# Substitutions in a minibinder against a DjlA domain protein

The target was a co-chaperone DjlA N-terminal domain-containing protein from Bacteroidota, possibly just one domain of it: MNRKNKDVAGFQILNILAEIDGDFDPKEGQIIVEYVAKNFPLGGNLESAMDELSQTAPEDYPILLQKCAEDFYADSVEKERLELIDFALRLLKADDVIDAREDWLINKLYQYWDIN

The starting design was a 94-residue minibinder: SEESRKIALERLRWKLEEAAAIRKVKRIQRKKGKKYLSDEEMEEVEKIIREGFRKMMEGYGRDLTEEEKKEIEELIKKLKEKLGDLEELIKEIQ

This is the structural model for those sequences.
């Protein structure tokens, strides 16, 4: 699988988190669009990332997340990783109910990136 | 340009919703099996969903004509024929 730059990897991380609970809602979509608007030149391979997720079985989402986290780390600085975590926490809190799988994946990001 | 960027972000919003709709149907197919919705029928449903979103995106920023509304209604009817009552299927997922 080809390495993603930080912008595509960050987009995909947020997509995985939004999809893991099985219910993609407009609040989560808006958060992802805000991330792209802030961090991303338009016309990148976002469609390819969406196709990739569509072809990934849900039980494999943690594997895809880890690869995206590695790609993001390789192309980012700490400030950018903390910013992505902020967006991820906004997704977790979007419907006022904390999803255990989403929380677990966000904790994996903290571990992968050695953030306390 | 700033105008070009706003259009691209709106299209991204629509593409995210389209992808989510397709993934929801794939989730139903996985639960109910290929007797309910074969791989060929799933491909056809994907085309119907994509065509519906394309027509809505082409009408962005203006009122849809009566012809366009009828075309979208026909796509919804086709989708309902393939999937049955979407409301009932949503309840079964929950």
């Amino acid at each position: 699988m080809n390495r993603k730059n930080k912008d595509v990897a960050g987009f995909q991380i947020l997509n995985i988190l939004a999809e893991i609970d099985g219910d993609f809602d407009p609040k989560e979509g808006q958060i992802i669009v805000e991330y792209v608007a802030k961090n991303f030149p338009l016309g990148g391979n976002l469609e390819s990332a969406m196709d990739e997720l569509s072809q990934t079985a849900p039980e494999d989402y943690p594997i895809l997340l880890q690869k995206c986290a590695e790609d993001f780390y390789a192309d980012s600085v700490e400030k950018e990783r903390l910013e992505l975590i902020d967006f991820a926490l906004r997704l977790l809190k979007a419907d006022d109910v904390i999803d255990a799988r989403e929380d677990w994946l966000i904790n994996k990001l903290y571990q992968y990136w050695d953030i306390n | 340009s700033e105008e070009s960027r706003k259009i691209a972000l709106e299209r991204l919003r629509w593409k995210l919703e389209e992808a989510a709709a397709i993934r929801k149907v794939k989730r139903i197919q996985r639960k109910k099996g290929k007797k309910y919705l074969s791989d060929e029928e799933m491909e056809e449903v994907e085309k119907i969903i994509r065509e519906g979103f394309r027509k809505m995106m082409e009408g962005y920023g203006r009122d849809l004509t009566e012809e366009e509304k009828k075309e979208i209604e026909e796509l919804i009817k086709k989708l309902k024929e393939k999937l049955g009552d979407l409301e009932e299927l949503i309840k079964e997922i929950q």

The site was mostly helical, and the binder met it with its first helix. At one end, binder R5 hydrogen-bonded to the backbone of target A37. In the middle, binder L9, L12, L16 and A20 covered a hydrophobic surface that included target F11, F24, I32, V33, L42 and M50. At the other end, binder R23 and R27 formed salt bridges with target E19.

Each mutant was made from the template, meaning the best design so far. All structures and binding changes described here were computed predictions, not experimental observations.

## 1. R5->M

R5->M was predicted to leave the stability of the complex about the same. The arginine had lain against target A37 and L42 and hydrogen-bonded to the A37 backbone, whereas methionine only grazed target F40. Farther along helix 1, binder R27 gained a hydrogen bond to the backbone of target E19, which may have offset the loss. The starting design remained the template.

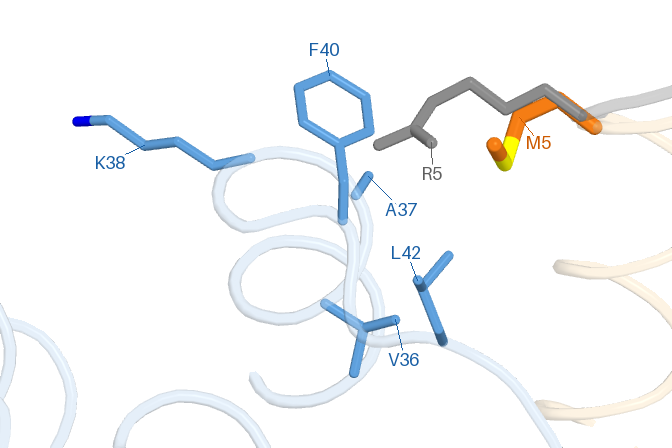
R5->M near target V36, A37, F40 and L42, with the old side chain in gray, the new one in orange and target residues in blue. Each close-up shows one of several predicted models, with close polar atoms joined by dashes; some don't hold up in repeat predictions, and the text doesn't count them.

## 2. L75->F

L75->F was predicted to stabilize the complex, and this mutant became the template. Position 75 lay in helix 3, where neither side chain made lasting contact with the target. At the interface, binder R13 gained a hydrogen bond to the backbone of target P26 and contact with target G29, while binder L16 lost contact with target F24. The larger ring may have adjusted the packing of the binder's own helices, but no direct contact explained the benefit.

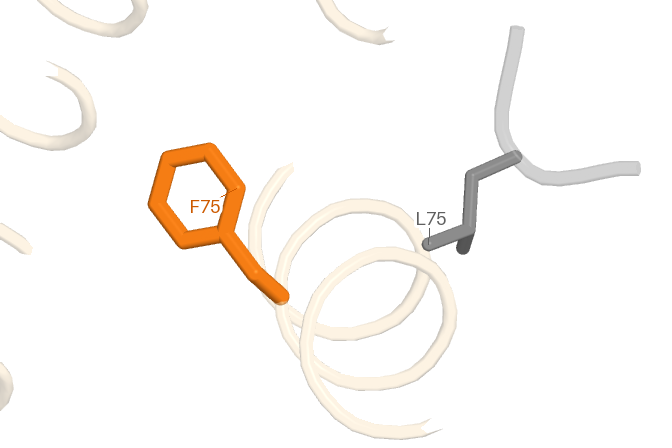
L75->F, with the old binder laid onto the new pose and no target residue close enough to be drawn.

## 3. L16->Y + K24->T

Together, L16->Y + K24->T were predicted to destabilize the complex severely, and neither was kept. In the template, binder L16 sat against target F11, I32 and M50, and binder K24 hydrogen-bonded to the backbone of target F24. The mutant could not be placed reliably on the target. Tyrosine may have been too bulky or polar for that hydrophobic patch, and threonine too short to reach the backbone, but their effects could not be separated.

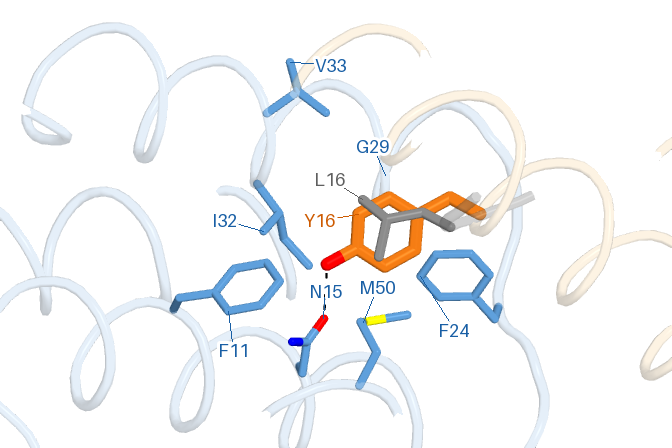
L16->Y among target F11, F24, I32, V33 and M50.

## 4. R23->K

A large destabilization of the complex was predicted for R23->K, so the template kept its arginine. Binder R23, in helix 1, had rested against target E19 and formed a salt bridge with it. With lysine, no dependable binding arrangement emerged. Since lysine preserved the positive charge, the result suggested that arginine's reach or its flat, hydrogen-bonding guanidinium group also mattered.

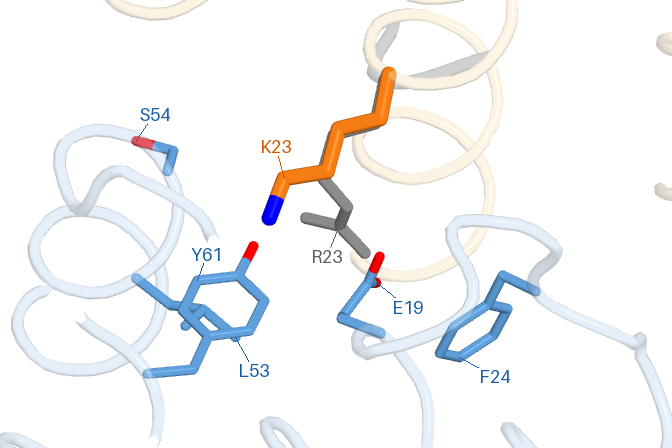
R23->K beside target E19, F24, L53, S54 and Y61.

## 5. R13->L

R13->L was predicted to destabilize the complex and was dropped. Leucine retained this helix 1 position's contacts with target G29 and V33, but its side chain could not hydrogen-bond to the backbone of target P26. Binder L12 also lost contact with target F11. New contacts elsewhere, including a hydrogen bond from the backbone of binder G59 to target Q30, did not make up the difference. A purely hydrophobic side chain seemed a poor match here.

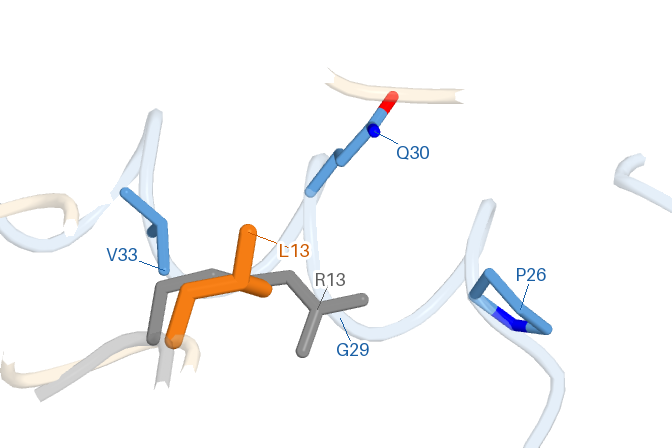
R13->L facing target P26, G29, Q30 and V33.

## 6. M56->W

The prediction for M56->W was a destabilized complex, leaving the template unchanged. The methionine, in helix 2, had only brushed target P26, and tryptophan found no steady contact at all. Binder L16 regained target F24, and binder R27 moved its hydrogen bond from the backbone of target G22 to that of E19. These shifts did not explain the loss, although the bulky ring may have fitted poorly within the binder.

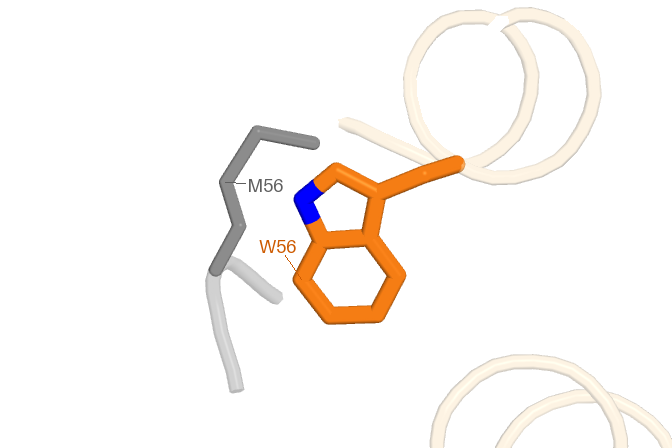
M56->W, with the old binder superimposed on the new pose and no target residue near enough to show.

## 7. R13->F

R13->F was predicted to destabilize the complex and was not adopted. The ring touched target P26 and Q30 as well as G29 and V33, but the arginine's hydrogen bond to the P26 backbone was gone. Binder L16 picked up target F24, and binder K24 formed a salt bridge with target D23. Broader contact thus did not mean a better design. As with leucine, losing the polar group may have cost more than the packing returned.

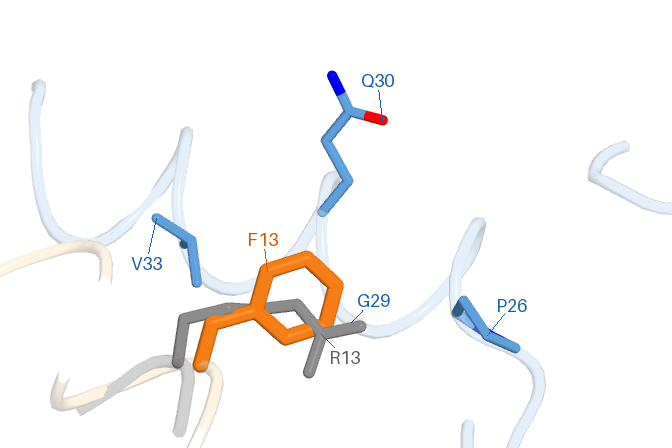
R13->F alongside target P26, G29, Q30 and V33.

## 8. K24->V

With K24->V, the complex was predicted to be strongly destabilized, and the lysine stayed. Binder K24 had reached from helix 1 to the backbone of target F24, while the mutant's position on the target was too uncertain to assign contacts. Valine offered no side-chain hydrogen bond, and its branching close to the backbone may have weakened the helix. Threonine in mutant 3 had the same short, branched shape, so it could have contributed to that loss.

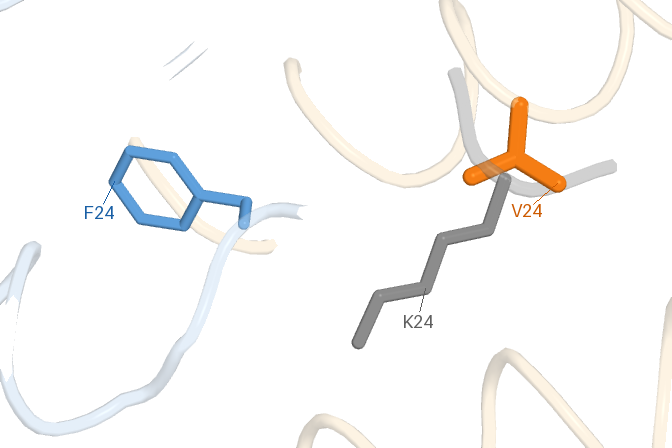
K24->V next to target F24.

## 9. R23->A

R23->A was predicted to destabilize the complex greatly and was discarded. Alanine removed both the charge that had paired with target E19 and the long side chain that had lain against it, and no trustworthy bound structure resulted. Because alanine generally suits helices, the missing interaction was a likelier cause than damage to the binder's fold.

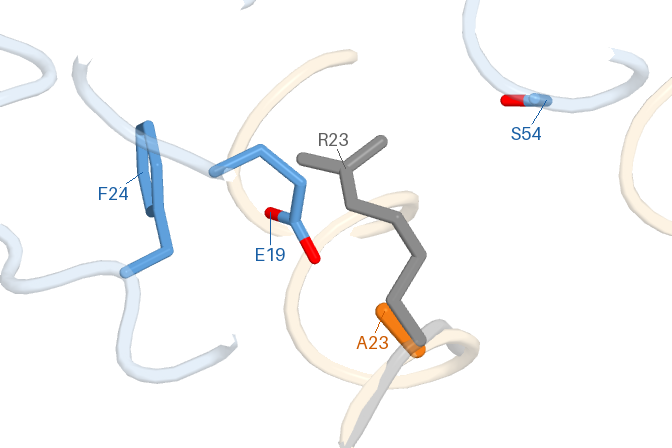
R23->A laid onto the earlier design's pose, near target E19, F24 and S54.

## 10. L9->S + G52->I

The pair L9->S + G52->I was predicted to destabilize the complex, so neither was carried forward. Binder L9 had nestled among target V33, V36, A37 and L42, but serine barely reached V33. In helix 2, binder G52 had lightly touched target P26, and isoleucine made no lasting contact. Binder R5 also lost its hydrogen bond to target A37, and binder L12 lost target F11. Uncovering the hydrophobic patch was a plausible cause, though neither substitution was tested alone.

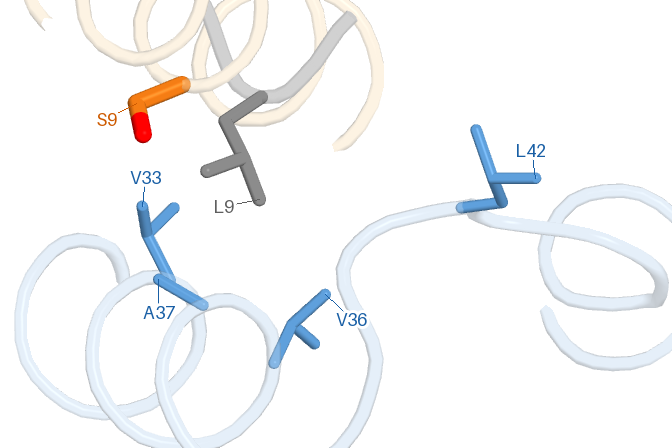
L9->S opposite target V33, V36, A37 and L42.

## 11. R23->Y

For R23->Y, the prediction was a sharply destabilized complex, and the template stood. Binder R23 had paired with target E19, whereas the tyrosine mutant had no well-defined placement. Tyrosine offered size and a hydroxyl group but no positive charge, suggesting that bulk and hydrogen-bonding ability were not enough beside this glutamate.

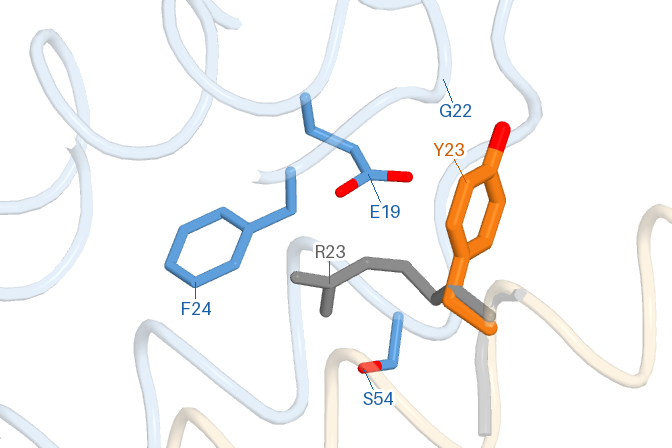
R23->Y superimposed on the earlier design's pose, with target E19, G22, F24 and S54.

## 12. R13->K + E17->D

R13->K + E17->D was predicted to destabilize the complex severely, and both substitutions were dropped. Binder R13 had hydrogen-bonded to target P26 and touched target G29 and V33, while binder E17, one helical turn away, had skimmed target F24 and P26. The mutant's contacts could not be established. Lysine may have lacked the geometry for that hydrogen bond, or aspartate, a poorer helix former than glutamate, may have disturbed helix 1. Either or both could have been responsible.

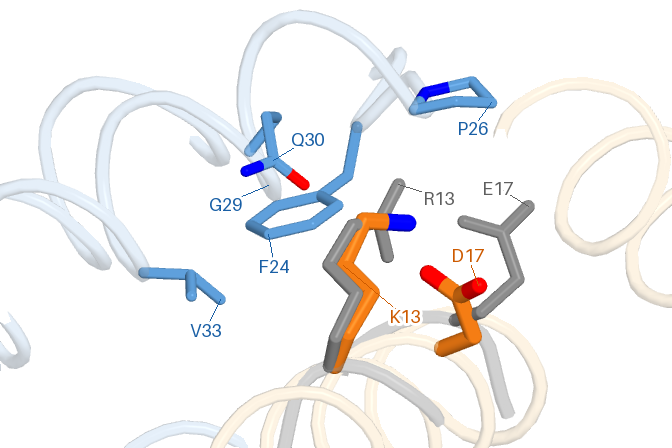
R13->K + E17->D near target F24, P26, G29, Q30 and V33.

## 13. R13->N

R13->N was predicted to be roughly neutral for the complex, and the template was retained. Asparagine kept contact with target V33 but lost both target G29 and the hydrogen bond to target P26. Neither that bond nor a positive charge therefore appeared essential. Set beside leucine and phenylalanine, the result suggested that a polar amide was better tolerated here than a hydrophobic group, even with less contact.

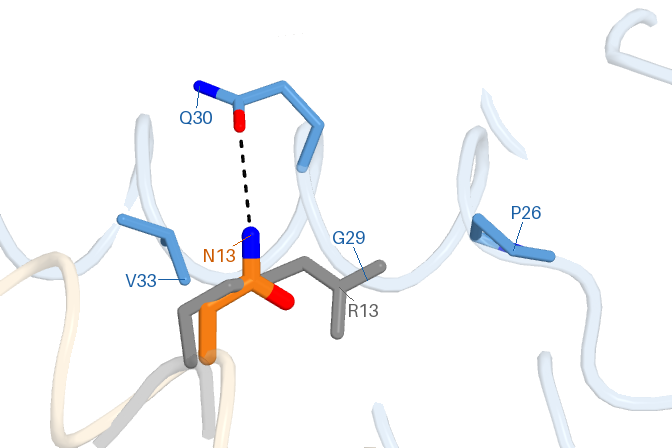
R13->N across from target P26, G29, Q30 and V33.

## 14. R23->H

R23->H was predicted to destabilize the complex heavily and was rejected. The arginine had bridged to target E19, but the histidine mutant gave no convincing binding mode. Shorter and mostly uncharged at neutral pH, histidine probably could not reproduce the pairing between guanidinium and carboxylate.

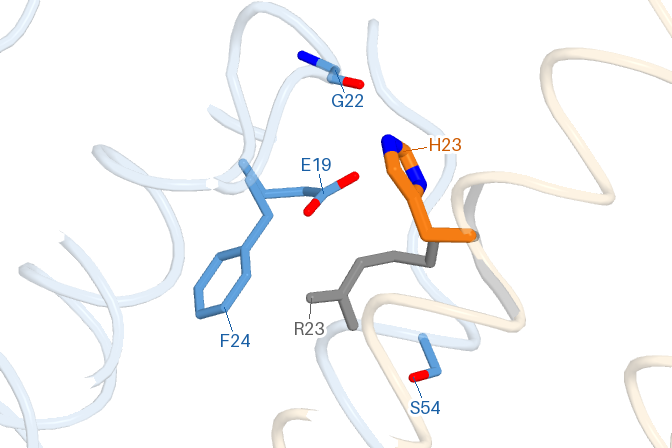
R23->H placed on the earlier design's pose, beside target E19, G22, F24 and S54.

## 15. R5->L + R23->H

A large destabilization of the complex was predicted for R5->L + R23->H, and neither was kept. In the template, binder R5 hydrogen-bonded to the backbones of target V36, A37 and F40 and touched target L42, while binder R23 held target E19. How the mutant sat on the target was unresolved. Since R23->H alone had already caused a large loss, this result said little about leucine at position 5.

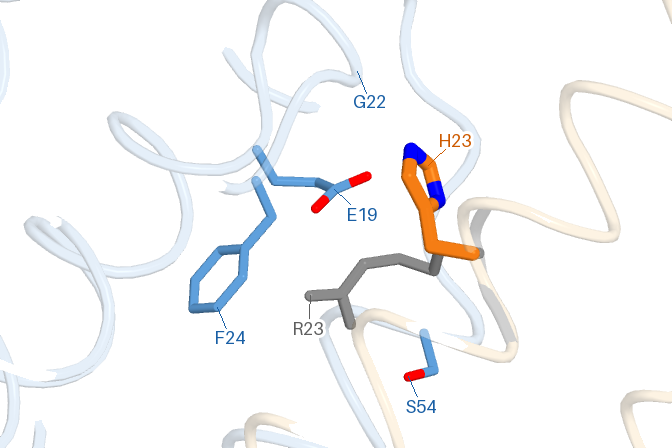
R23->H from the double mutant, laid onto the earlier design's pose with target E19, G22, F24 and S54.

## 16. R13->Q

R13->Q was predicted to stabilize the complex, and it joined L75->F in the template. Glutamine preserved the hydrogen bond to the backbone of target P26 and the contacts with target G29 and V33, and added target Q30. One methylene longer than asparagine, it seemed to combine a polar tip with enough reach to bond and pack at once.

Elsewhere, binder K55 gained a salt bridge with target D25, and binder L16 regained target F24, although binder L12 lost target F11. Binder R27 switched its hydrogen bond from the backbone of target G22 to that of E19.

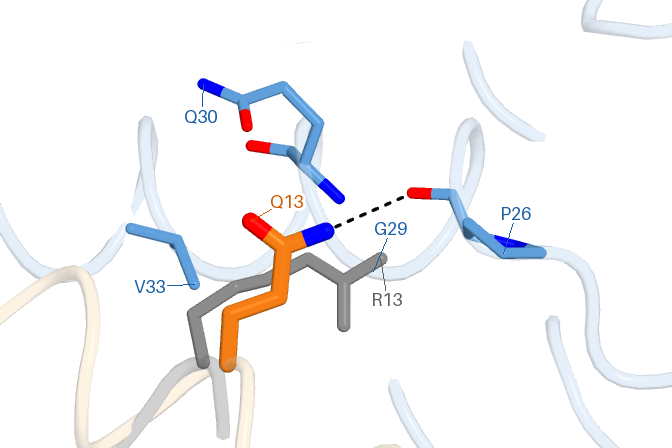
R13->Q next to target P26, G29, Q30 and V33.

## 17. E17->M

E17->M was predicted to destabilize the complex, so the glutamate stayed. Where binder E17 had only grazed target F24 and P26, methionine settled against both, and binder A21 and I48 also met target F24. However, binder L16 lost that same ring, binder R23 lost target S54, and binder R27 no longer lay against target G22. The new packing may have displaced more useful contacts.

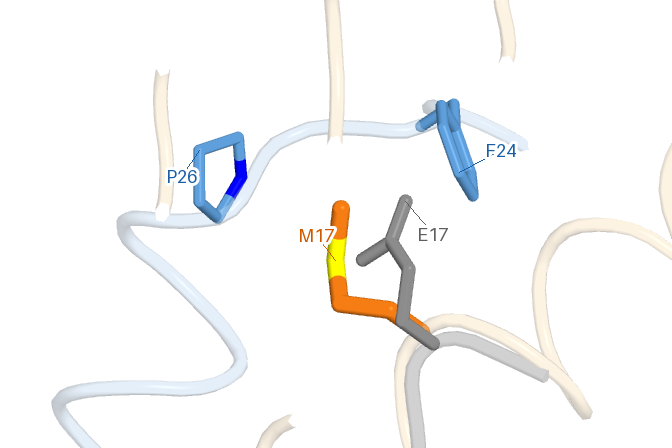
E17->M beside target F24 and P26.

## 18. L16->I + L83->Y

Together, L16->I + L83->Y were predicted to stabilize the complex, and both entered the template. Isoleucine touched the same target residues as leucine had: F11, F24, I32 and M50. Binder position 83, in helix 3, had no steady target contact before or after. Binder A19 gained contact with target M50, binder K26 traded a hydrogen bond to the backbone of target S54 for packing against it, and binder I90 lost contact with that serine. Isoleucine may have fitted the patch better, or tyrosine may have acted through the binder's fold, but neither could be credited alone.

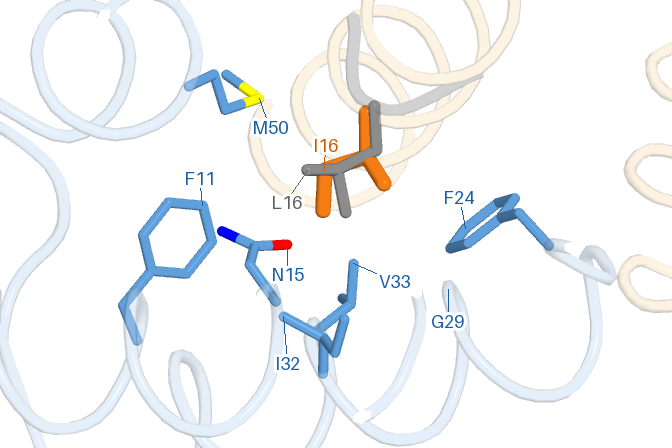
L16->I among target F11, F24, I32, V33 and M50.

## The final design and what the target favored

Mutant 18 was the best design overall. It carried L75->F + R13->Q + L16->I + L83->Y and was predicted to form a far more stable complex than the starting design, with a confidently modelled interface.

Its sequence was: SEESRKIALERLQWKIEEAAAIRKVKRIQRKKGKKYLSDEEMEEVEKIIREGFRKMMEGYGRDLTEEEKKEIEEFIKKLKEKYGDLEELIKEIQ

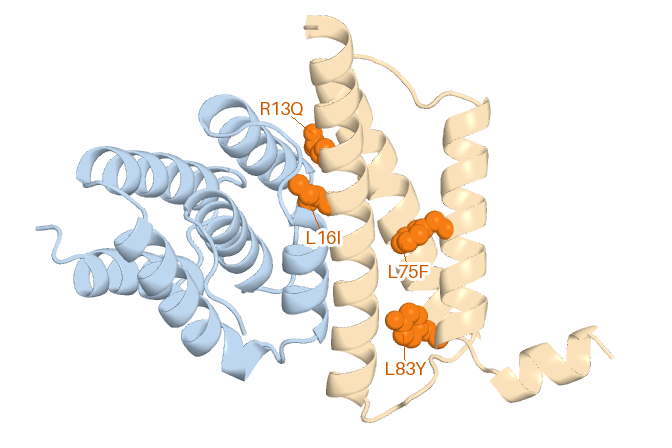
The whole final complex, with the target in pale blue, the binder in pale orange and the side chains that differ from the start as orange spheres.

The predictions favored an interface carried by helix 1, with a hydrophobic middle and basic ends. Binder L9 and L12 covered the patch formed by target V33, V36, A37, L42 and L46, while binder I16, A19 and A20 covered target F11, F24, I32 and M50. At one end, binder R5 bonded to the target backbone, though methionine served about as well. At the other, binder R23 and R27 paired with target E19, and binder R30 with target E59.

The clearest predicted preference was for arginine at binder position 23, where even lysine fared far worse. Lysine was favored at position 24, leucine or isoleucine at 16, and glutamine at 13, facing the backbone of target P26. Aromatic residues in helix 3 appeared in improved designs without steadily touching the target, although only F75 was tested alone.

The predictions argued against replacing binder R23, and against short branched residues at 24, hydrophobic ones at 13, methionine at 17 and tryptophan at 56. L16->Y, L9->S + G52->I and R13->K + E17->D also warranted caution, though the evidence came only from double mutants. Added hydrophobic contact was not favored when it came at the expense of a polar side chain at binder position 13 or 17.